Student: The target is glutamyl-tRNA reductase-binding protein from Arabidopsis thaliana chloroplasts.

Its sequence is: SVSTTLDTPATASTHKPFPAEVSRSIMELSSVGTLSTLTHDGWPLGVGVRFAVDKDGTPVLCLNRSVSPDKRSALHVQLEQCGLRTPQCTIQGSIGRPGDDTVLKRLSATWREKFGEEVKEDSLYVVAVDRVLQMEDFMEDGIWVASSDYKNASPDPLRDIAEDIVNQINANNMEDIFRFCNVYVDLDFVVSETKMIWMDRLGFDLRVWSPRGVYDVRIPFPMEVTDEKGAKSSFNGMSQLAWEVEKSYCPADFNKVKLLKQVVGSSHSHKGGGQ

The starting binder is: GFDELSPEDRDRVIGFFKNWRNLRVPDPVRARMAFDLLGLDLDDYDFDDDEMMDALFEELLARYEASQQ

This is the structural model for those sequences.
């Protein structure tokens, strides 16, 4: 029989969390960023800050100085993914004081939960989110995320364990991810090296080195995963299926990934040799 | 049992345990298939018991390697 492949436009084939969700994940996983504000004479000024995150994703800051009358601000936060990629988000909005004592009490508790320390309530500020720029790595244009999408998104459920799983896979399962490249991806070149970059509820990203260049490819899980056990179980099931396809014990009755993203600015002598 | 399986089915069982070994969490569908092939009751085994599961895998791997000779 013939397997019918229907490659619909981006929505059906992306299998990636929306930028709003990625932004929420970056904000939940990080504790430091760069706050850019305007000085009284209008010059931008960036300073390193620690931050906590309110329940709707609103950044919470502790500042020792007054802010200028111009409240426009940006908080830039980045997340290094296993030394291979640095997704970022920039919260653009208005810095200000929390609204009332109830909010102050909640934000003080949030700060205490994150940092294990008390904070003076009159030093607490928030950045009222107007929009968020999400970039997948340095040197990329990024995608603007509306404030409502950012606030309504949930951070990825695997965020707290993704780095550990990826490190385990890169250390112990390299044969499997090489096989994934050959079985799950529609390649027209020979793979020299591969490493997993990151994993989330919908799948994982592999970096692929070849004589033609360096590419990132998104491989979806068969079904959404919501916890560490599900991620490991799904990876192991995919590994056995890929092996069966390679041995010709099972037909490749699935759509191969066709989209490869050439890596911008990372074709220097960096090798995927962590095997 | 294992010795009575076809070469393909022996490969499937060994493949399941090799894939499981590093992350220690099985795919439940694949685990059921492997244990059905072995004629073993999956409910008698605890994948969190490393000694039990490693002993089972070591035994199967020895039989498998002998069958490849």
């Amino acid at each position: 029989s013939v397997s019918t492949t229907l490659d619909t436009p981006a929505t059906a084939s992306t299998h990636k969390p929306f930028p709003a969700e990625v932004s929420r994940s970056i904000m939940e996983l990080s504790s430091v960023g760069t706050l850019s504000t305007l000085t009284h004479d209008g010059w931008p000024l960036g300073v390193g800050v620690r931050f906590a995150v309110d329940k709707d994703g609103t950044p919470v800051l502790c500042l020792n100085r007054s802010v200028s009358p111009d409240k426009r601000s940006a908080l830039h936060v980045q997340l290094e993914q296993c030394g291979l990629r640095t997704p970022q988000c920039t919260i653009q909005g208005s810095i200000g004081r929390p609204g009332d004592d109830t909010v102050l009490k909640r934000l003080s508790a949030t700060w205490r939960e994150k940092f294990g320390e008390e904070v003076k309530e009159d030093s607490l500020y928030v950045v009222a989110v107007d929009r968020v720029l999400q970039m997948e790595d340095f040197m990329e244009d990024g995608i603007w995320v509306a404030s409502s999408d950012y606030k309504n998104a949930s951070p990825d459920p695997l965020r707290d364990i993704a780095e550990d799983i990826v490190n385990q896979i890169n250390a112990n399962n390299m044969e499997d991810i090489f096989r994934f490249c050959n079985v799950y991806v529609d390649l027209d070149f020979v793979v020299s090296e591969t490493k997993m970059i990151w994993m989330d509820r919908l799948g994982f990203d592999l970096r692929v080195w070849s004589p033609r260049g360096v590419y990132d490819v998104r491989i979806p899980f068969p079904m959404e995963v919501t916890d560490e056990k599900g991620a490991k179980s799904s990876f192991n099931g995919m590994s056995q299926l890929a092996w069966e396809v390679e041995k010709s014990y099972c037909p490749a009755d699935f759509n191969k990934v066709k989209l490869l993203k050439q890596v911008v600015g990372s074709s220097h002598s960096h090798k995927g040799g962590g095997q | 049992g294992f010795d009575e399986l076809s070469p393909e089915d022996r490969d499937r069982v060994i493949g399941f345990f090799k894939n499981w070994r590093n992350l220690r969490v099985p795919d439940p569908v694949r685990a059921r298939m492997a244990f059905d092939l072995l004629g073993l009751d999956l409910d008698d085994y605890d994948f969190d018991d490393d000694e039990m599961m490693d002993a089972l895998f070591e035994e199967l791997l020895a039989r498998y390697e002998a069958s490849q000779q």

Tutor: Every structure and binding outcome here is a prediction, with no affinity measurement behind it.

Student: What does E8I + N19Y do?

Tutor: It gives a predicted loss. Both mutations sit in the binder's first helix; residues numbered above 100 are the target's. Ile8 still touches Tyr249, and the bulkier Tyr19 reaches Arg179 and Trp243. However, the binder's Arg12 loses its salt bridge to Glu244 and its hydrogen bond to Tyr249's backbone, which may outweigh the additions.

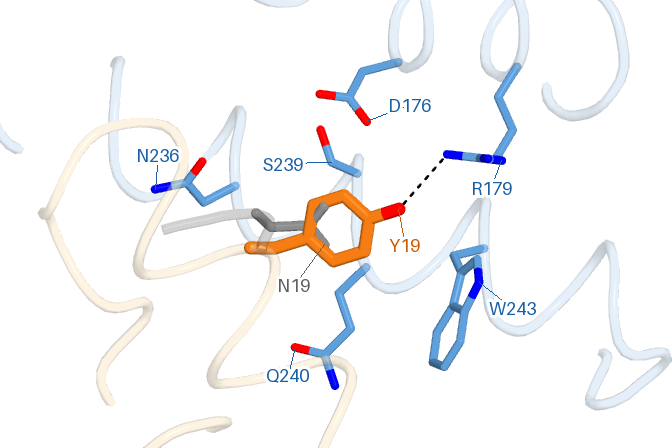
N19Y near Arg179, Asn236 and Trp243, with the old side chain gray, the new one orange and target residues blue. These views use one predicted model apiece and draw its polar contacts as dashes; the text follows the consensus of the predictions, so the two can differ.

Student: And R12E + N19H?

Tutor: A large predicted loss, with no reliable placement of the binder. Glutamate at 12 would face the target's Glu244, plausibly turning attraction into repulsion, though His19 may contribute.

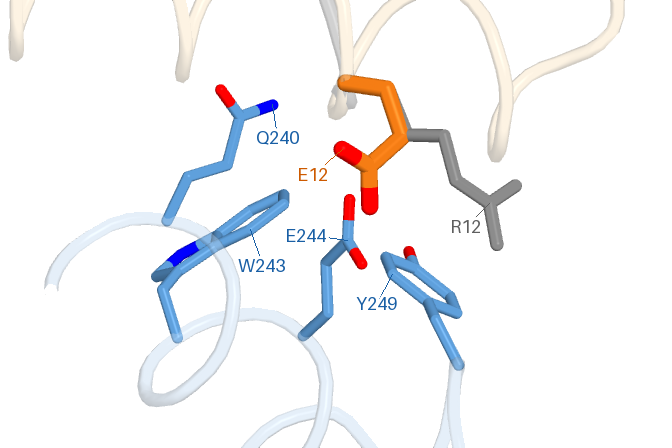
R12E laid onto the earlier pose, near Glu244 and Tyr249.

Student: How does F16E + N22S fare?

Tutor: The predicted loss is large, and the binding position is uncertain. Both are first-helix residues: Phe16 only grazes the target's Gln240, while Asn22 hydrogen-bonds to Asn172's backbone. Serine may fall short, or a charge at 16 may unsettle the binder's fold.

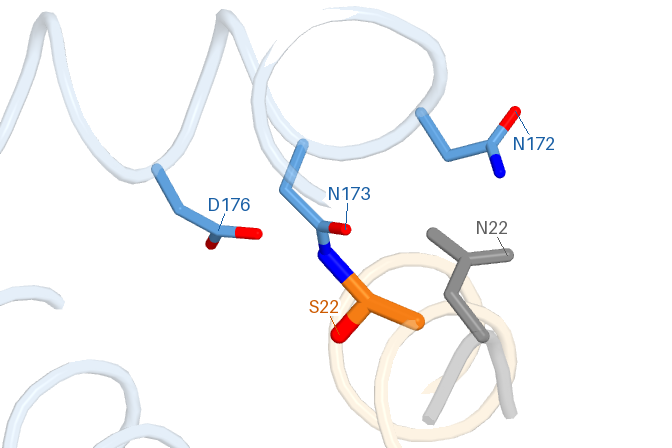
N22S beside Asn172, Asn173 and Asp176.

Student: What about D11S + V25I?

Tutor: This brings a large predicted loss, without a dependable pose. The binder's Asp11 lies against Trp243 and hydrogen-bonds to Tyr249; its loop residue Val25 nestles among Lys229, Lys232 and Ser233. Either shrinking the first or enlarging the second could spoil the fit.

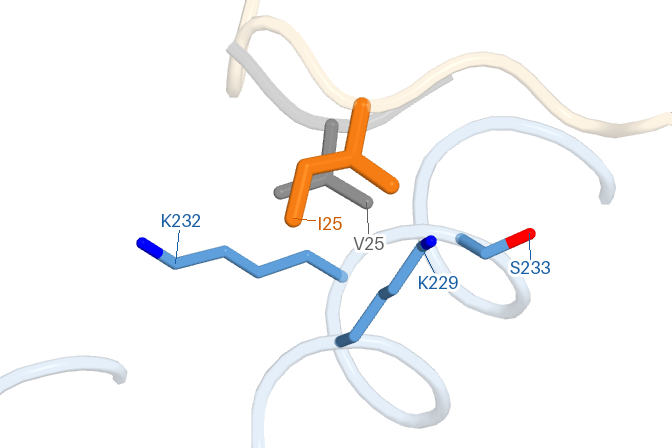
V25I among Lys229, Lys232 and Ser233.

Student: What happens with D11Q + L23I?

Tutor: Another large predicted loss, and the docking is unresolved. Leu23, in the first helix, rests against the target's Lys232, Phe235 and Asn236. Isoleucine branches nearer the backbone and may fit poorly, but Asp11 is replaced too.

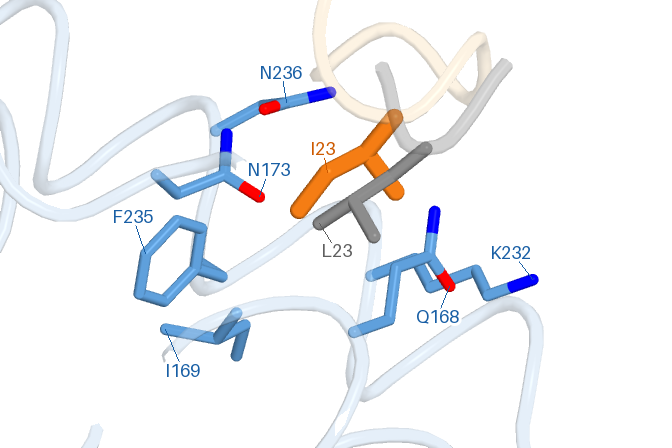
L23I near Lys232, Phe235 and Asn236.

Student: And V25T + R30L?

Tutor: The pair produces a large predicted loss. The more polar Thr25 gives up contact with the target's Ser233. In the binder's second helix, Leu30 touches Gly237 and Gln240 but cannot keep arginine's salt bridge to Glu244. A new bridge from Asp11 to Lys247 apparently fails to compensate.

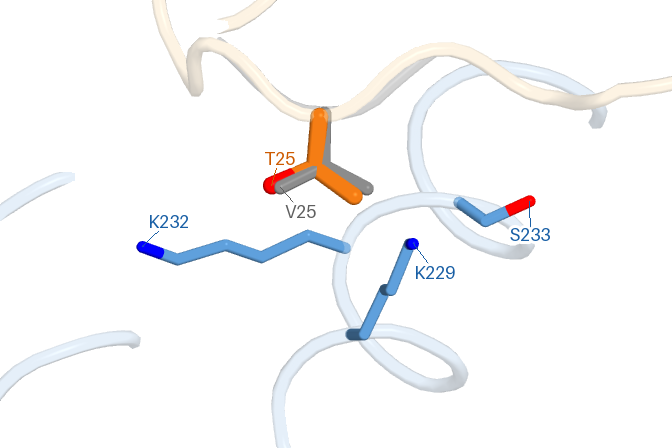
V25T beside Lys229, Lys232 and Ser233.

Student: What comes of L23F + V25I?

Tutor: A large predicted loss. Phe23 reaches the target's Gln168 and Ile169 but leaves Asn236, Ile25 keeps valine's partners, and Asn22 shifts its hydrogen bond from Asn172 to Asn173. Crowding is possible, but these contacts don't explain so big a drop.

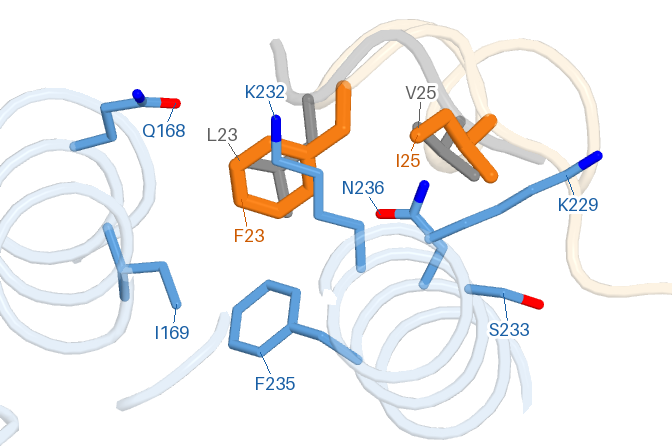
L23F + V25I near Gln168, Ile169, Lys232 and Phe235.

Student: How about R12L + D27E?

Tutor: The result is a large predicted loss, with no trustworthy pose. Leucine cannot supply Arg12's salt bridge, and glutamate lengthens a loop side chain lying against the target's Gly237. Either could matter.

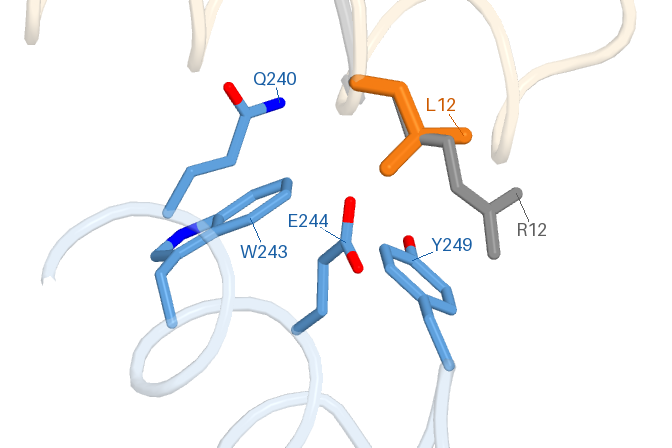
R12L laid onto the earlier pose, near Glu244 and Tyr249.

Student: And R12Q + F16Y?

Tutor: Again the predicted loss is large and the placement unclear. Gln12 can hydrogen-bond, but is shorter than arginine and offers no charge to the target's Glu244. The effect of Tyr16's added hydroxyl cannot be separated out.

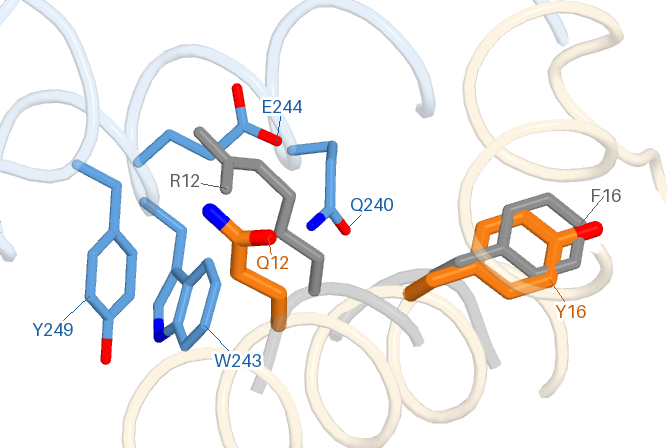
R12Q + F16Y near Gln240, Glu244 and Tyr249.

Student: What does D27N + R30Y do?

Tutor: It yields a predicted gain and replaces the starting binder as the current lead. Asn27 stays against the target's Gly237 and adds a hydrogen bond to Ser233's backbone, plausibly because its amide can donate one where aspartate cannot. Tyr30 covers Gly237 and Gln240, so the salt bridge from 30 looks dispensable.

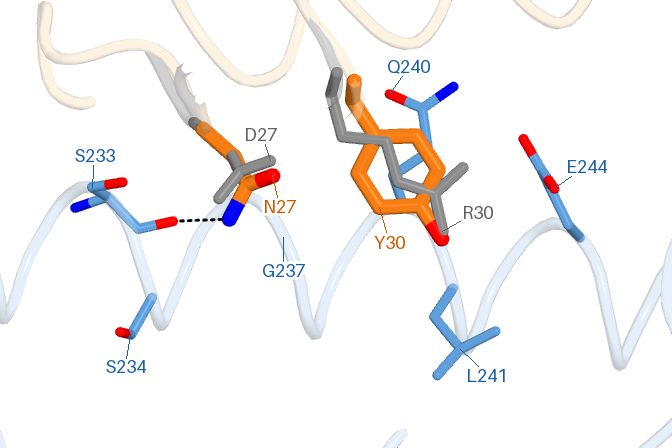
D27N + R30Y near Ser233, Gly237 and Gln240.

Student: From that lead, what about E8F + Y30E?

Tutor: A large predicted loss. Phe8 still meets the target's Tyr249, but Arg12's hydrogen bond to that residue disappears. Glu30 leaves Gly237 and brings negative charge close to Glu244, probably repelling it.

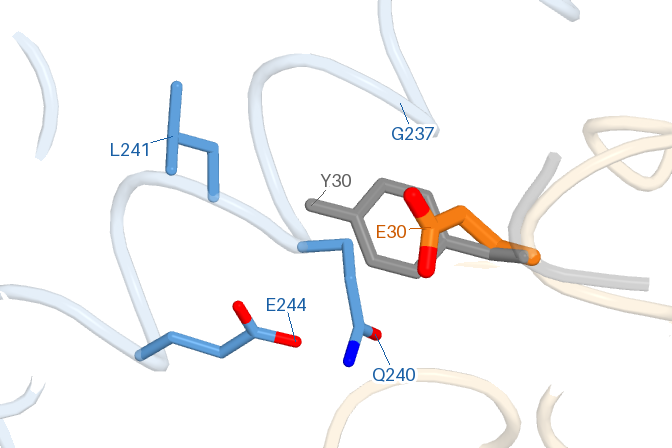
Y30E near Gly237, Gln240 and Glu244.

Student: And E8S + Y30Q?

Tutor: That design shows a predicted loss. Ser8 keeps touching Tyr249, and Gln30 hydrogen-bonds to Gly237's backbone, but the binder's Arg12 and Asn27 lose their bonds to the target's backbone. Arg12's bond to Tyr249 vanishes in all three designs replacing Glu8, suggesting that glutamate helps position the arginine.

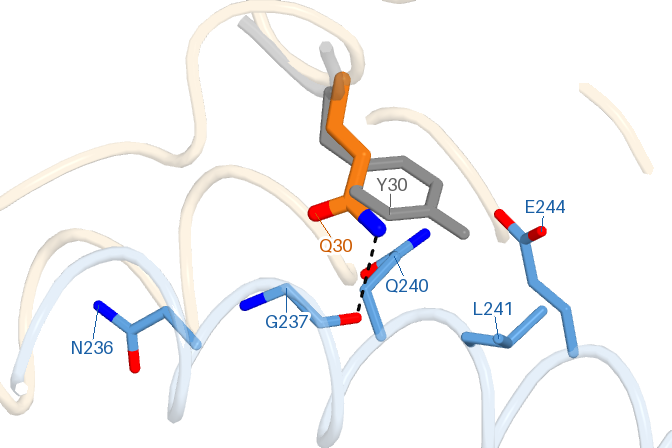
Y30Q beside Gly237 and Gln240.

Student: How does R12W + M33R compare?

Tutor: Predicted binding is essentially unchanged, so the current lead stays. Trp12 spreads over the target's Trp243, Glu244 and Tyr249 and hydrogen-bonds to Glu244, perhaps making up for the salt bridge. Second-helix Arg33 only brushes Glu244. Elsewhere, the binder's Asp48 pairs with Lys229, while Asp11 loses its bond to Tyr249.

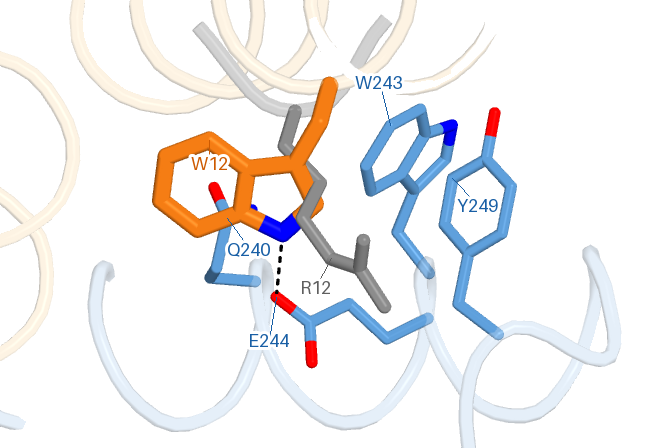
R12W against Trp243, Glu244 and Tyr249.

Student: What about F16M + Y30D?

Tutor: A predicted gain, making this the current lead. Met16 keeps the hydrogen bond from its backbone to the target's Gln240, and Asp30 touches Gln240 but leaves Gly237. Being shorter than glutamate, aspartate may hold its charge clear of Glu244. The contacts don't explain the improvement.

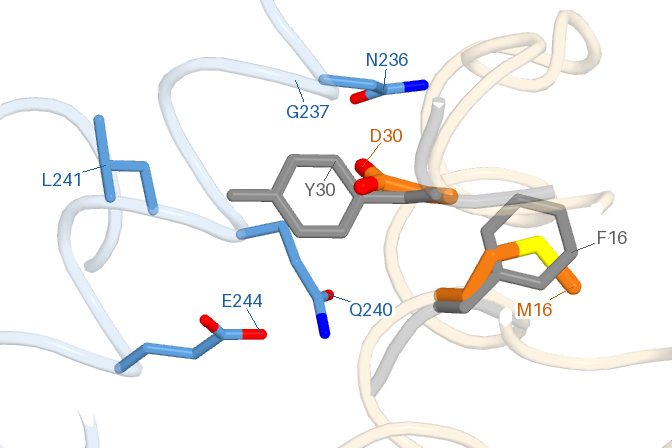
F16M + Y30D near Gly237, Gln240 and Glu244.

Student: And G15Q + N19L?

Tutor: These give a predicted gain and join the current lead. The binder's Gly15 hardly reaches Gln240, whereas Gln15 lies against both Gln240 and Trp243. Leu19 gives up a hydrogen bond to Gln240 but fits against Asn236, Ser239 and Gln240. Both mutations may bury more surface, and both residues favor a helix more than those they replace.

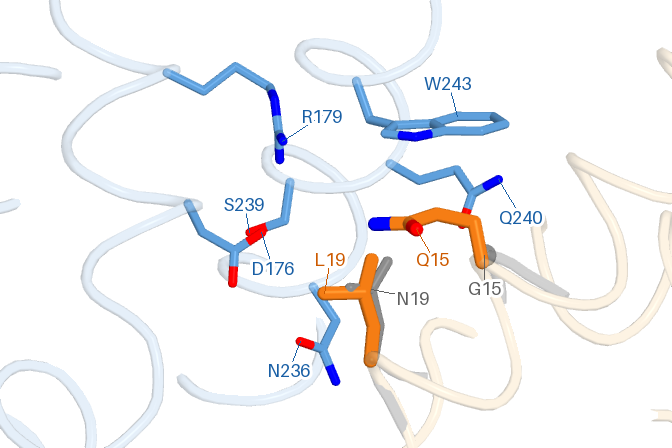
G15Q + N19L near Asn236, Ser239, Gln240 and Trp243.

Student: What happens with R12D + D30P?

Tutor: A large predicted loss, leaving no credible pose. Asp12 would put a short, acidic side chain near the target's Glu244, and proline may distort the binder's second helix.

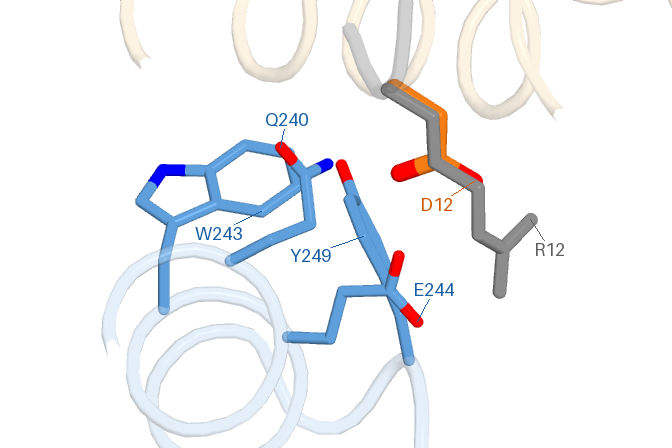
R12D laid onto the earlier pose, near Glu244 and Tyr249.

Student: Which design stands best overall?

Tutor: The one carrying G15Q + F16M + N19L + D27N + R30D, a large predicted gain over the start, with a confidently modelled interface.

Its sequence is: GFDELSPEDRDRVIQMFKLWRNLRVPNPVDARMAFDLLGLDLDDYDFDDDEMMDALFEELLARYEASQQ

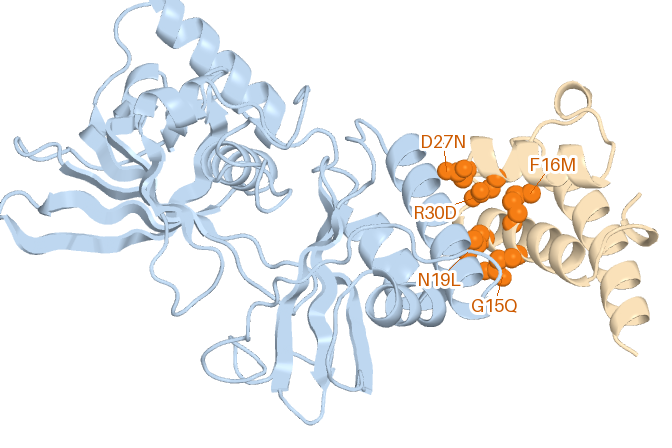
The final complex, with the target pale blue, the binder pale orange and side chains differing from the start as orange spheres.

Student: So what does this target want from a binder?

Tutor: The predictions favor a helix and loop covering the target's helical stretch from Lys229 to Glu244, plus Tyr249, though paired mutations leave individual credit uncertain. At one end, they favor binder Glu8, Asp11 and Arg12 around Trp243, Glu244 and Tyr249. Position 12 seems to need a large hydrogen-bond donor, with tryptophan tolerated alongside Arg33.

In the middle, they favor helix-friendly Gln15, Met16 and Leu19 around Gln240. Further along, they favor Asn22's amide, modest hydrophobic Leu23 and Val25 near Lys232, and Asn27 donating a hydrogen bond to Ser233's backbone. Position 30 accepts aspartate or tyrosine and needs no positive charge.

The predictions argue against acidic or shorter replacements at 12, glutamate or proline at 30, and reshaping 23 or 25, even conservatively.